User: The target is a GNAT family N-acetyltransferase from Pannonibacter.

Target sequence: MSGSRPSALPRLVPPRSAQLAFRMILPADAAFLLTLMTDPAYCRYIGDRGLKTVEDARRYIREHIATHHTRHGFGLWMASTHAGRPVGIAGLLQREQLDAPDIGYALLAEARGRGLGREAASAMVAHGFDALGAPHLHAVTHPDNLASNRLLAGLGFRLVEASFRMTPEAAPSLLHQLKRPAPHGNRP

Starting binder sequence: MRSFGDDFDELRRIGRALLNGEIDAEEFAAGFAEIIANEDLTDDEFLALLQFAHAVQRARRRRRRR

The two are predicted to dock like this:
């Protein structure tokens, strides 16, 4: 045995934040997910999943979202206000091409511009460092998604690859990285 | 169609197979995906299956630690 120990698979415990509650995305959320994933901004900046019907979305929840959670102990969560109104999704994803989880978030159009995206992303960063013990985190963005690029910079992410391809066929994206902060930092 | 009890029994069967080394993680994930494709599952039943599948994977990770 070497001296290294593999990490335990995390428990399925969603993060929390001041204005947002997170929970597992369920098949009953399919209509909401369809609305979110067919929104033009979603399709332009994140990608067109090809969902056309509520049943397509329900299948996506079962086959992609749930299986990611069971495999990794983390994944995409439903984001709602504490009153129970759904506003989007957020989470951490393990990609084969990356050595650490990447954060993702998407809000309904009417929920944007109210600081909720930054709050969701910040909650996923904290979850990745505190609950998952990740030494760093990634994010992958469309180069033209200036709002997300600014949001990530405000959280301390740095651009590490300007022409990252998730697959050889994919259009280039920006790859960002945030290293776990040191417990004590010298500040000017 | 398939009842929740049948779905849970099948998940337990493939979970035991995974823990015994009879199938690998990809085979388990495929079996799990087929189980939760049952459109008759309620949200509570879906969540129960998901949580159990995850618990199996957690147990597998512990068995591979030596």
């Amino acid at each position: 045995m070497s001296g290294s120990r593999p990490s335990a698979l995390p428990r399925l415990v969603p993060p929390r934040s001041a204005q947002l509650a997170f929970r597992m995305i369920l098949p009953a959320d399919a209509a909401f997910l369809l609305t979110l994933m067919t929104d033009p901004a979603y399709c332009r900046y994140i990608g067109d999943r090809g969902l056309k019907t509520v049943e397509d979305a329900r299948r996506y929840i079962r086959e992609h979202i749930a299986t990611h959670h069971t495999r990794h102990g983390f994944g995409l969560w439903m984001a709602s206000t504490h009153a129970g109104r759904p506003v989007g999704i957020a989470g951490l994803l393990q990609r084969e091409q990356l050595d650490a989880p990447d954060i993702g978030y998407a809000l309904l159009a009417e929920a944007r511009g109210r600081g909720l995206g930054r709050e969701a992303a910040s909650a996923m960063v904290a979850h990745g460092f505190d609950a998952l013990g990740a030494p760093h985190l990634h994010a992958v963005t469309h180069p033209d998604n200036l709002a997300s690029n600014r949001l990530l910079a405000g959280l301390g992410f740095r651009l590490v690859e300007a022409s990252f391809r998730m697959t050889p066929e994919a259009a280039p994206s920006l790859l960002h990285q945030l290293k776990r902060p040191a417990p004590h930092g010298n500040r000017p | 169609m398939r009842s929740f009890g049948d779905d849970f029994d099948e998940l337990r069967r493939i979970g035991r197979a995974l823990l015994n080394g009879e199938i690998d993680a990809e085979e388990f994930a495929a079996g799990f995906a087929e189980i939760i494709a049952n459109e008759d599952l309620t949200d509570d039943e879906f969540l129960a299956l998901l949580q159990f599948a995850h618990a199996v994977q957690r147990a597998r990770r512990r068995r591979r630690r030596r």

Model: All structures and binding outcomes here are computational predictions, and none has been measured.

User: The first step is R65S, near the end of binder helix 3. R65 touches target P6 and hydrogen-bonds to its backbone. Is the replacement predicted to help or hurt?

Model: Neither, really. S65 has no lasting contact with the target, so the link to P6 appears dispensable. The starting design remains the current lead.

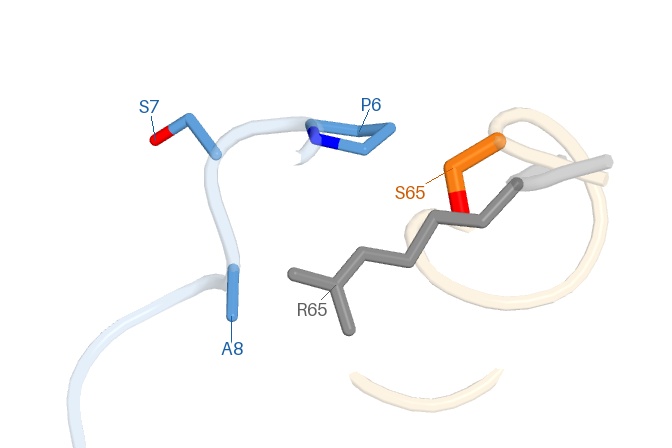
R65S near target P6, S7 and A8, with the old side chain gray, the new one orange and target residues blue. In every panel, a dashed line is a polar contact in that particular model; the text counts only contacts that most of the models share.

User: Next come F46W and L50P in helix 3. F46 lies against target L26, P27, R62 and A66, and L50 against target M24, A66 and T70. Is predicted binding stronger or weaker?

Model: Much weaker, with no reliable placement on the target. Proline lacks the backbone NH that a helix needs, making it a plausible cause, but this pair cannot separate the two effects. Neither is kept.

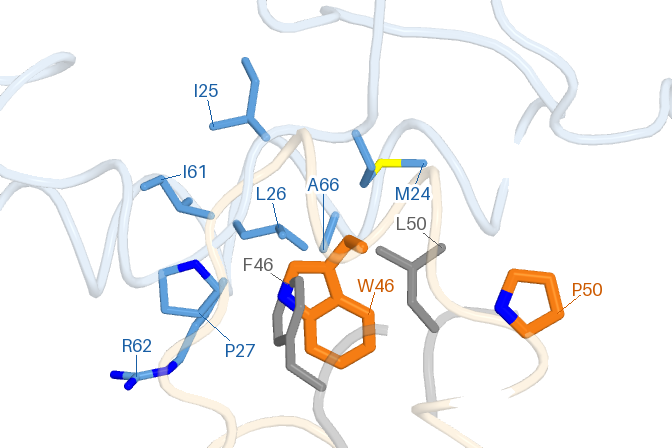
F46W and L50P laid onto the earlier design's pose, near target M24, L26, P27 and A66.

User: Do L50V and A53R leave predicted binding intact? L50 covers that same patch, and binder A53, one turn along, just grazes target T70.

Model: No, they impair it severely, and the binding arrangement becomes uncertain. Valine is shorter and less suited to helices, while arginine may be too large beside T70. Either could be responsible, and both are dropped.

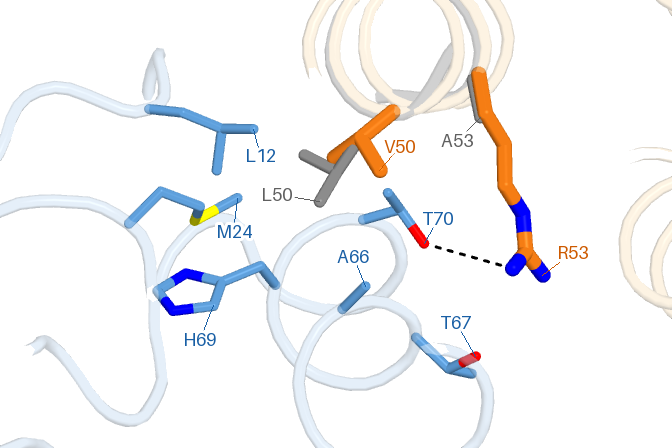
L50V and A53R near target M24, A66 and T70.

User: E26 in binder helix 2 only brushes target R71, as A53 does target T70. Is E26Q with A53Y bad news in the model?

Model: Yes, predicted binding suffers greatly, and no convincing complex emerges. Glutamine removes a negative charge near R71, and tyrosine may crowd T70. Bulk at binder position 53 is a shared suspect with the previous step, though untested alone.

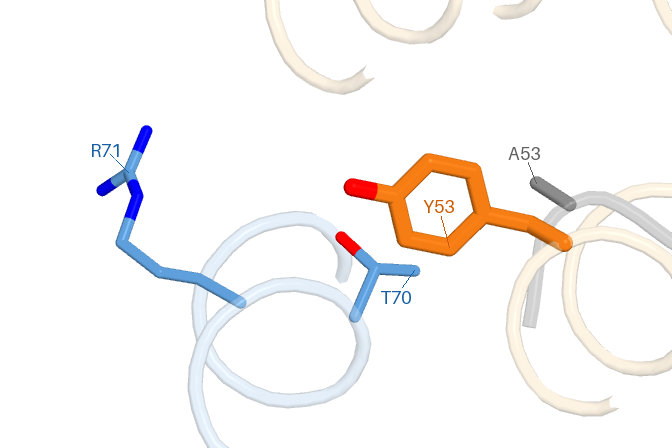
A53Y near target T70 and R71.

User: Now H54M and R61K, in helix 3. H54 touches target L9, L12 and T70 and hydrogen-bonds to the P10 backbone; binder R61 rests on target L9. Would they help or hurt the modelled interaction?

Model: Neither, really. The binder shifts, M54 meets target L12, M24 and H69, and K61 hydrogen-bonds to the target H72 backbone. Binder E26 gains a salt bridge with target R71, while binder R58 leaves target L9. The gains and losses seem to balance, and the current lead stays.

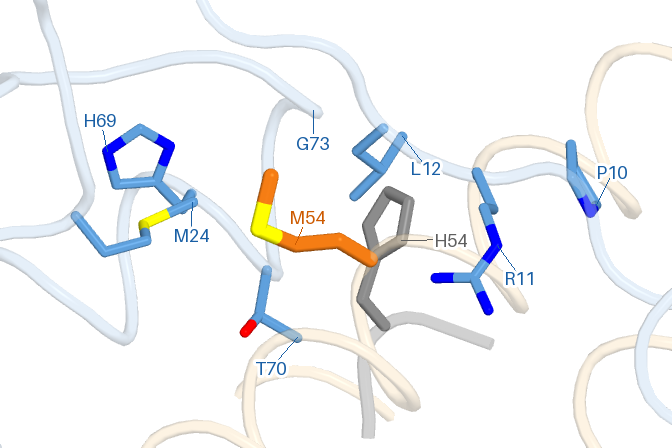
H54M near target L12, M24, H69 and T70.

User: L47, in binder helix 3, sits against target M24 and L26. Pick the word for predicted binding with L47F: stronger or weaker?

Model: Weaker. F47 touches the same residues, and binder E26 even gains a salt bridge with target R71, so the contacts do not explain the loss. A rigid ring may fit this hydrophobic spot less well than leucine.

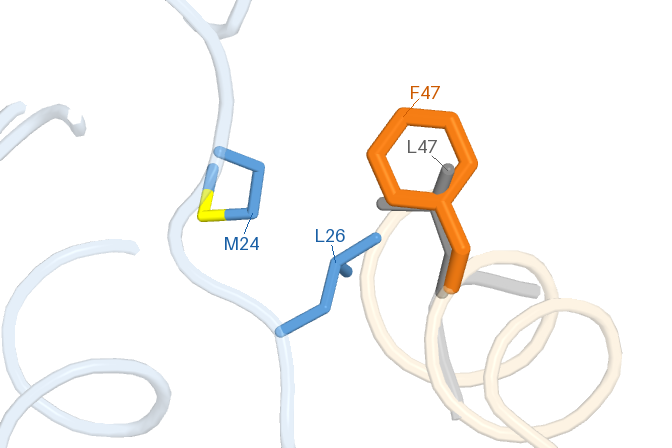
L47F beside target M24 and L26.

User: Does L47S, replacing that same leucine against target M24 and L26, leave modelled binding intact?

Model: No, it impairs it. S47 reaches only L26, the binder moves, and its D43 and F46 both lose target L26. With a small polar residue and a large aromatic one each faring worse, the site seems to prefer leucine's size and shape. L47 stays.

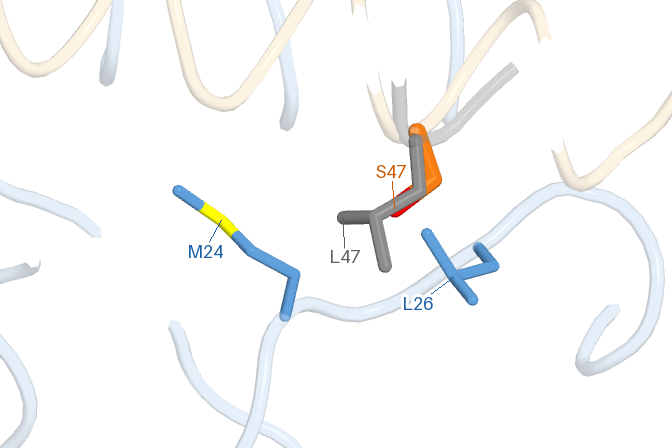
L47S beside target M24 and L26.

User: D43, early in binder helix 3, touches target L26 and A28 and hydrogen-bonds to the A28 backbone. Is D43E bad news?

Model: No, good news: predicted binding rises sharply. E43 keeps only L26, and binder F46 loses target R62 and A66. Helix 2, however, gains: binder F32 reaches target A66, A33 meets target E63, and E26 forms a salt bridge with target R71. The charge is unchanged, so the longer side chain may let the binder settle better by giving up the A28 bond. This variant becomes the current lead.

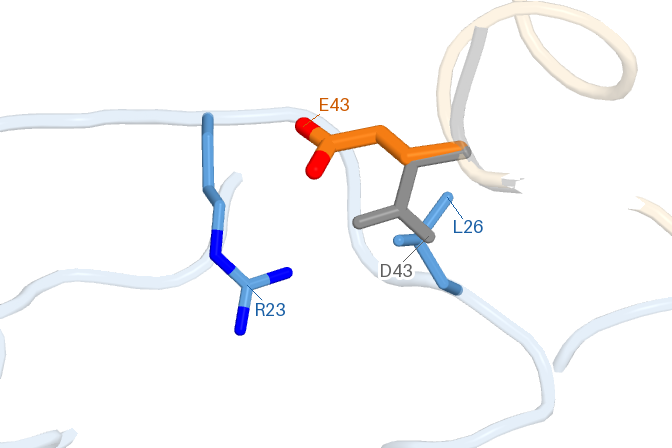
D43E near target R23 and L26, with the old binder laid onto the new pose.

User: Binder E43 now rests on target L26. Would E43W help or hurt, according to the predictions?

Model: Hurt, badly, leaving no dependable pose. A hydrophobic neighbor evidently does not guarantee room for tryptophan. Its bulk, or the lost negative charge near target R23, may be the problem. E43 is retained.

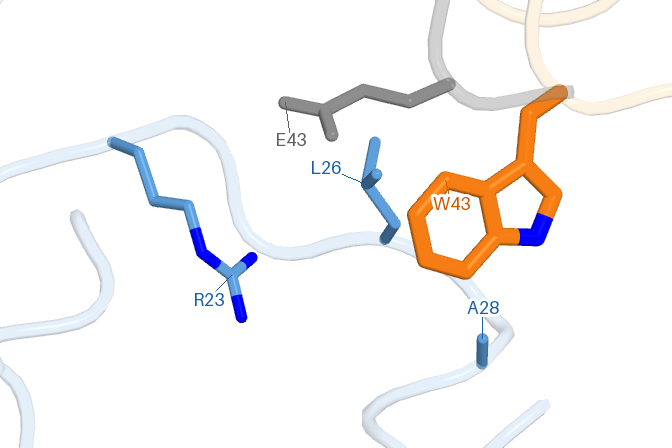
E43W near target R23, L26 and A28.

User: In the current lead, H54 touches target L12, T70 and G73 and hydrogen-bonds to the T70 backbone. Is H54S predicted to bind more strongly or more weakly?

Model: Far more weakly. S54 holds only L12, and binder L50 loses target H69. Serine is probably too short to span the gap between the target's L12 loop and its T70 helix.

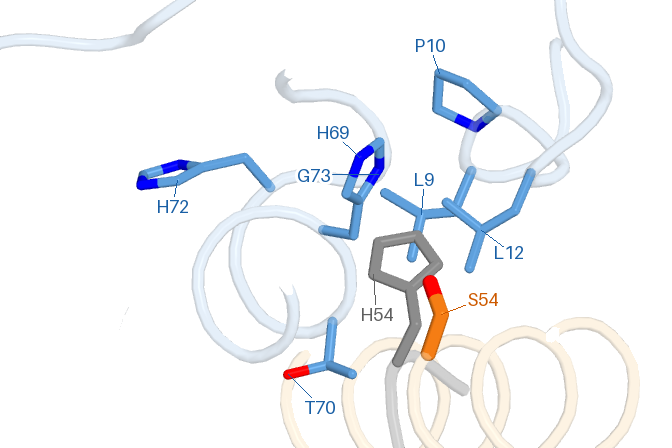
H54S near target L12, H69, T70 and G73.

User: Binder E26 forms a salt bridge with target R71, and E43 touches target L26. Does shortening both, with E26D and E43D, leave predicted binding intact?

Model: No, it impairs it heavily. D26 keeps the salt bridge and D43 regains the bond to the target A28 backbone, but binder F32, A33 and A37 lose target A66, E63 and R62, respectively. This largely reverses the changes seen with D43E, which points to position 43, although E26D may contribute. Both glutamates stay.

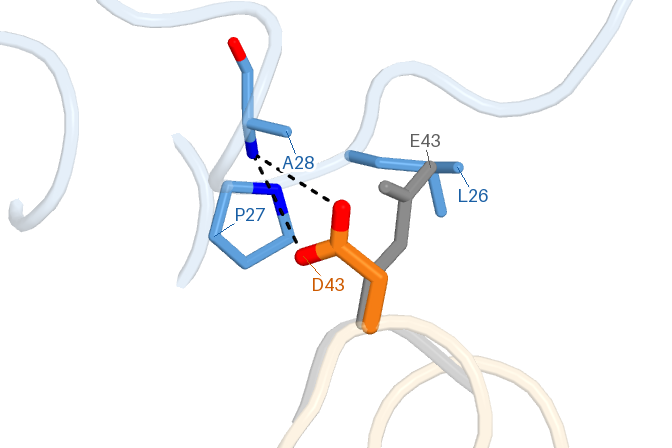
E43D near target L26, P27 and A28, with the old binder laid onto the new pose.

User: A33, in binder helix 2, touches target E63. Is A33I bad news for modelled binding?

Model: No, it's neutral news. I33 adds target T67, but binder E26 loses its salt bridge and F32 loses target A66. The extra bulk seems to trade one contact for others, so the current lead keeps alanine.

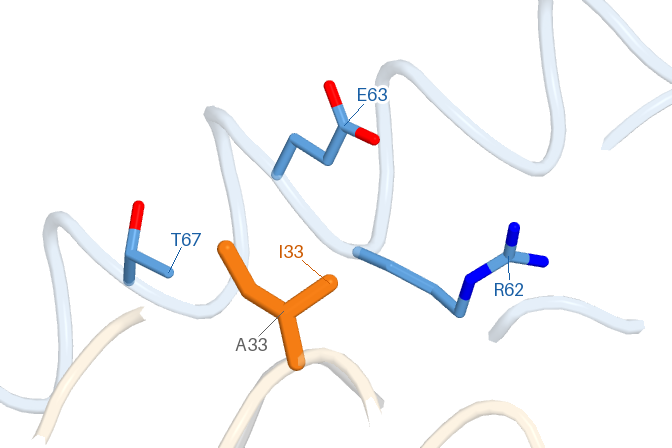
A33I near target R62, E63 and T67.

User: Would H54E help or hurt? It replaces the histidine that touches target L12, T70 and G73 and bonds to the T70 backbone.

Model: Neither, really, in the prediction. E54 touches the same residues without the hydrogen bond, and binder L50 loses target H69 and T70. Set beside serine and methionine, this suggests that reach matters more than the ring or that bond. The current lead is unchanged.

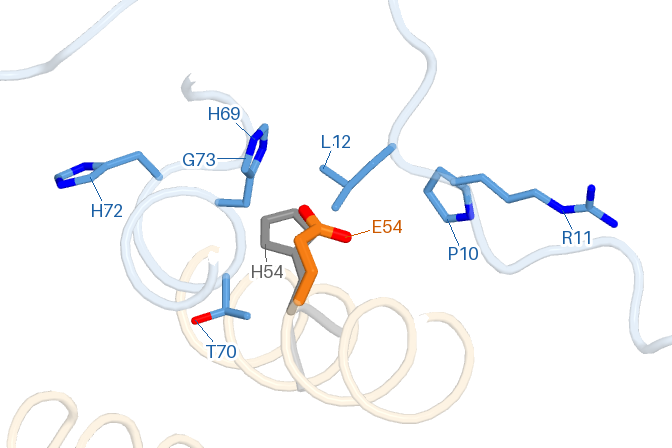
H54E near target L12, T70 and G73.

User: Now F46W with R61K. In the current lead, F46 touches target L26 and P27, and binder R61 hydrogen-bonds to the target R71 backbone. Is predicted binding stronger or weaker?

Model: Stronger. W46 keeps those partners and extends to target I61 and A66, binder L47 gains target L26, and K61 preserves the backbone bond. The larger ring plausibly fills the hydrophobic space between the target's loop and helix, though neither replacement is tested alone. Both enter the current lead, which also makes proline the likelier culprit in the earlier F46W and L50P pair.

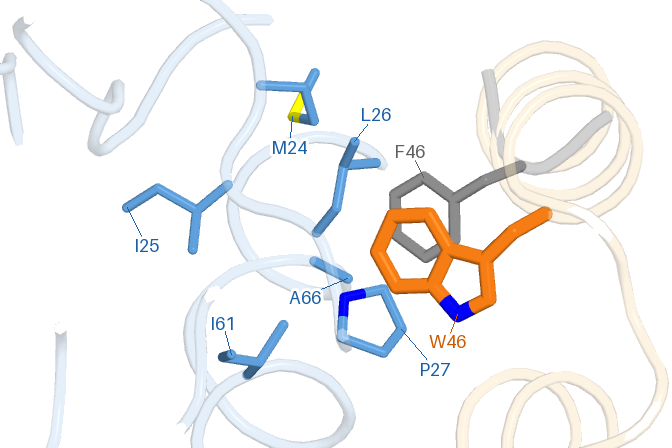
F46W near target L26, P27, I61 and A66.

User: Binder H54 still contacts target L12, T70 and G73, with its bond to the T70 backbone. Does H54I leave predicted binding intact?

Model: No, it impairs it greatly. I54 loses T70 and meets target M24 and H69 alongside L12 and G73. The binder shifts, pulling its F32 off target A66 and T67. Methionine makes similar contacts without a net cost in its earlier pairing, so isoleucine's branching next to the backbone may be the difficulty.

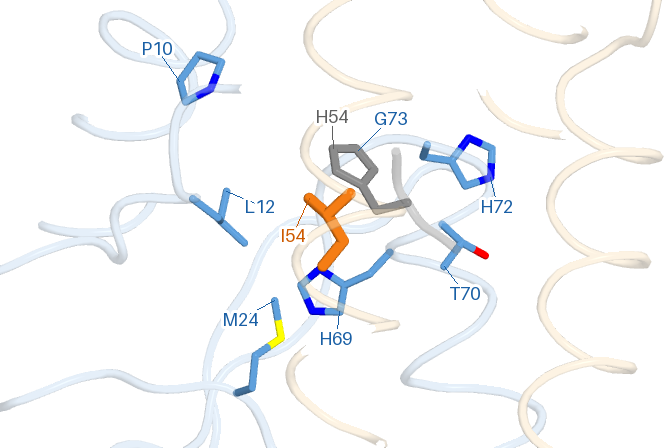
H54I near target L12, M24, H69, T70 and G73.

User: Take H54I together with A53S, again on the current lead, where binder A53 and H54 both touch target T70. Is that bad news?

Model: Yes, predicted binding suffers, though less than with H54I alone. I54 has the same partners as before, and the binder again shifts, with its A29 and F32 leaving target T67. S53 adds a hydrogen bond to target T70, which may offset part of the loss. Neither is carried forward.

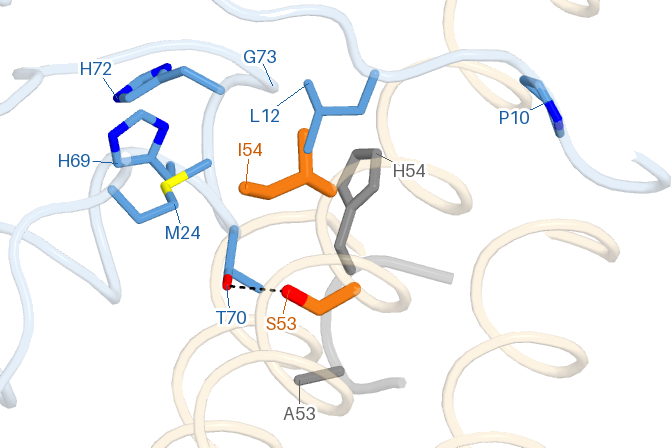
H54I and A53S near target L12, M24, H69 and T70.

User: F32, in binder helix 2, lies across target A66, T67 and T70. Would F32N help or hurt the modelled interaction?

Model: Hurt, by a wide margin. N32 only skims T70, the binder moves, and its A29, A33 and I36 lose target T67, E63 and R62, respectively. New backbone hydrogen bonds from binder E43 and Q57 do not compensate. The phenyl ring probably anchors helix 2 on the methyl groups of these small target residues.

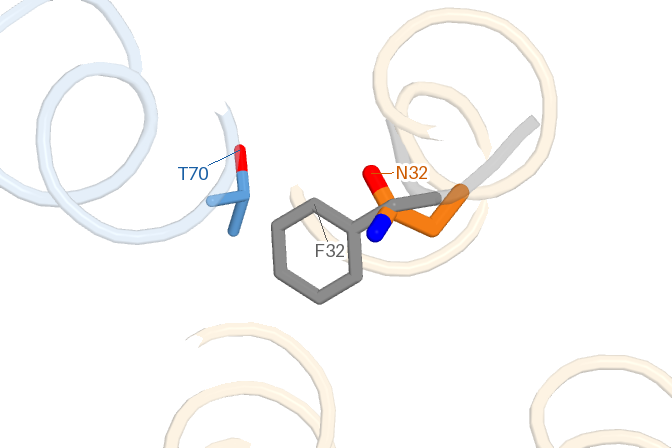
F32N near target T70, with the old binder laid onto the new pose.

User: N20, in binder helix 1, has no persistent target contact. Pick the word for predicted binding with N20R: stronger or weaker?

Model: Neither; about equal. R20 also makes no lasting contact, presumably because this position lies away from the interface. It is not kept.

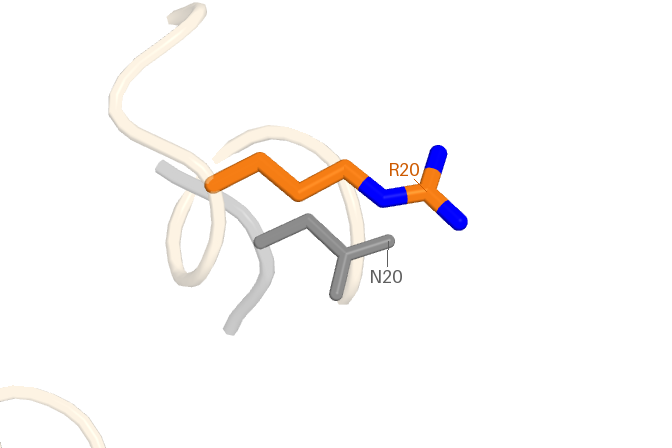
N20R, with no target residue close enough to be drawn.

User: Which design comes out best overall?

Model: The one carrying D43E, F46W and R61K. It is predicted to bind far better than the start, with a confidently modelled interface.

Final sequence: MRSFGDDFDELRRIGRALLNGEIDAEEFAAGFAEIIANEDLTEDEWLALLQFAHAVQRARKRRRRR

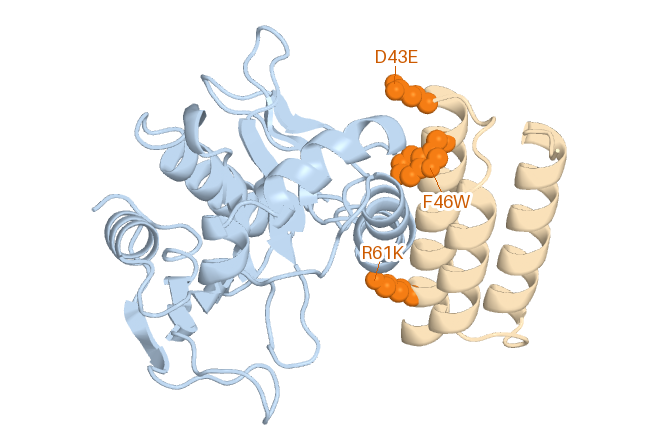
The whole final complex, with the target pale blue, the binder pale orange and side chains that differ from the start as orange spheres.

User: What does this target want from a binder?

Model: The predictions favor a hydrophobic core contributed by helices 2 and 3. That means an aromatic F32 over target A66, T67 and T70, leucine at 47 against target M24 and L26, and L50 between target M24 and T70. W46 bridges target L26 and P27 to I61 and A66, although its benefit is seen only together with K61, which bonds to the target R71 backbone.

At the edges, the predictions favor glutamate at binder position 43, beside target L26, and a side chain with enough reach at 54, such as histidine or glutamate, between target L12 and T70. Binder positions 20, 33 and 65 tolerate the replacements tried.

They disfavor asparagine at 32, aspartate or tryptophan at 43, phenylalanine or serine at 47, and serine or isoleucine at 54. Proline or valine at 50 and large residues at 53 also look risky, though that evidence comes only from paired replacements. Across these steps, a well-seated pair of helices appears to count for more than any single added hydrogen bond.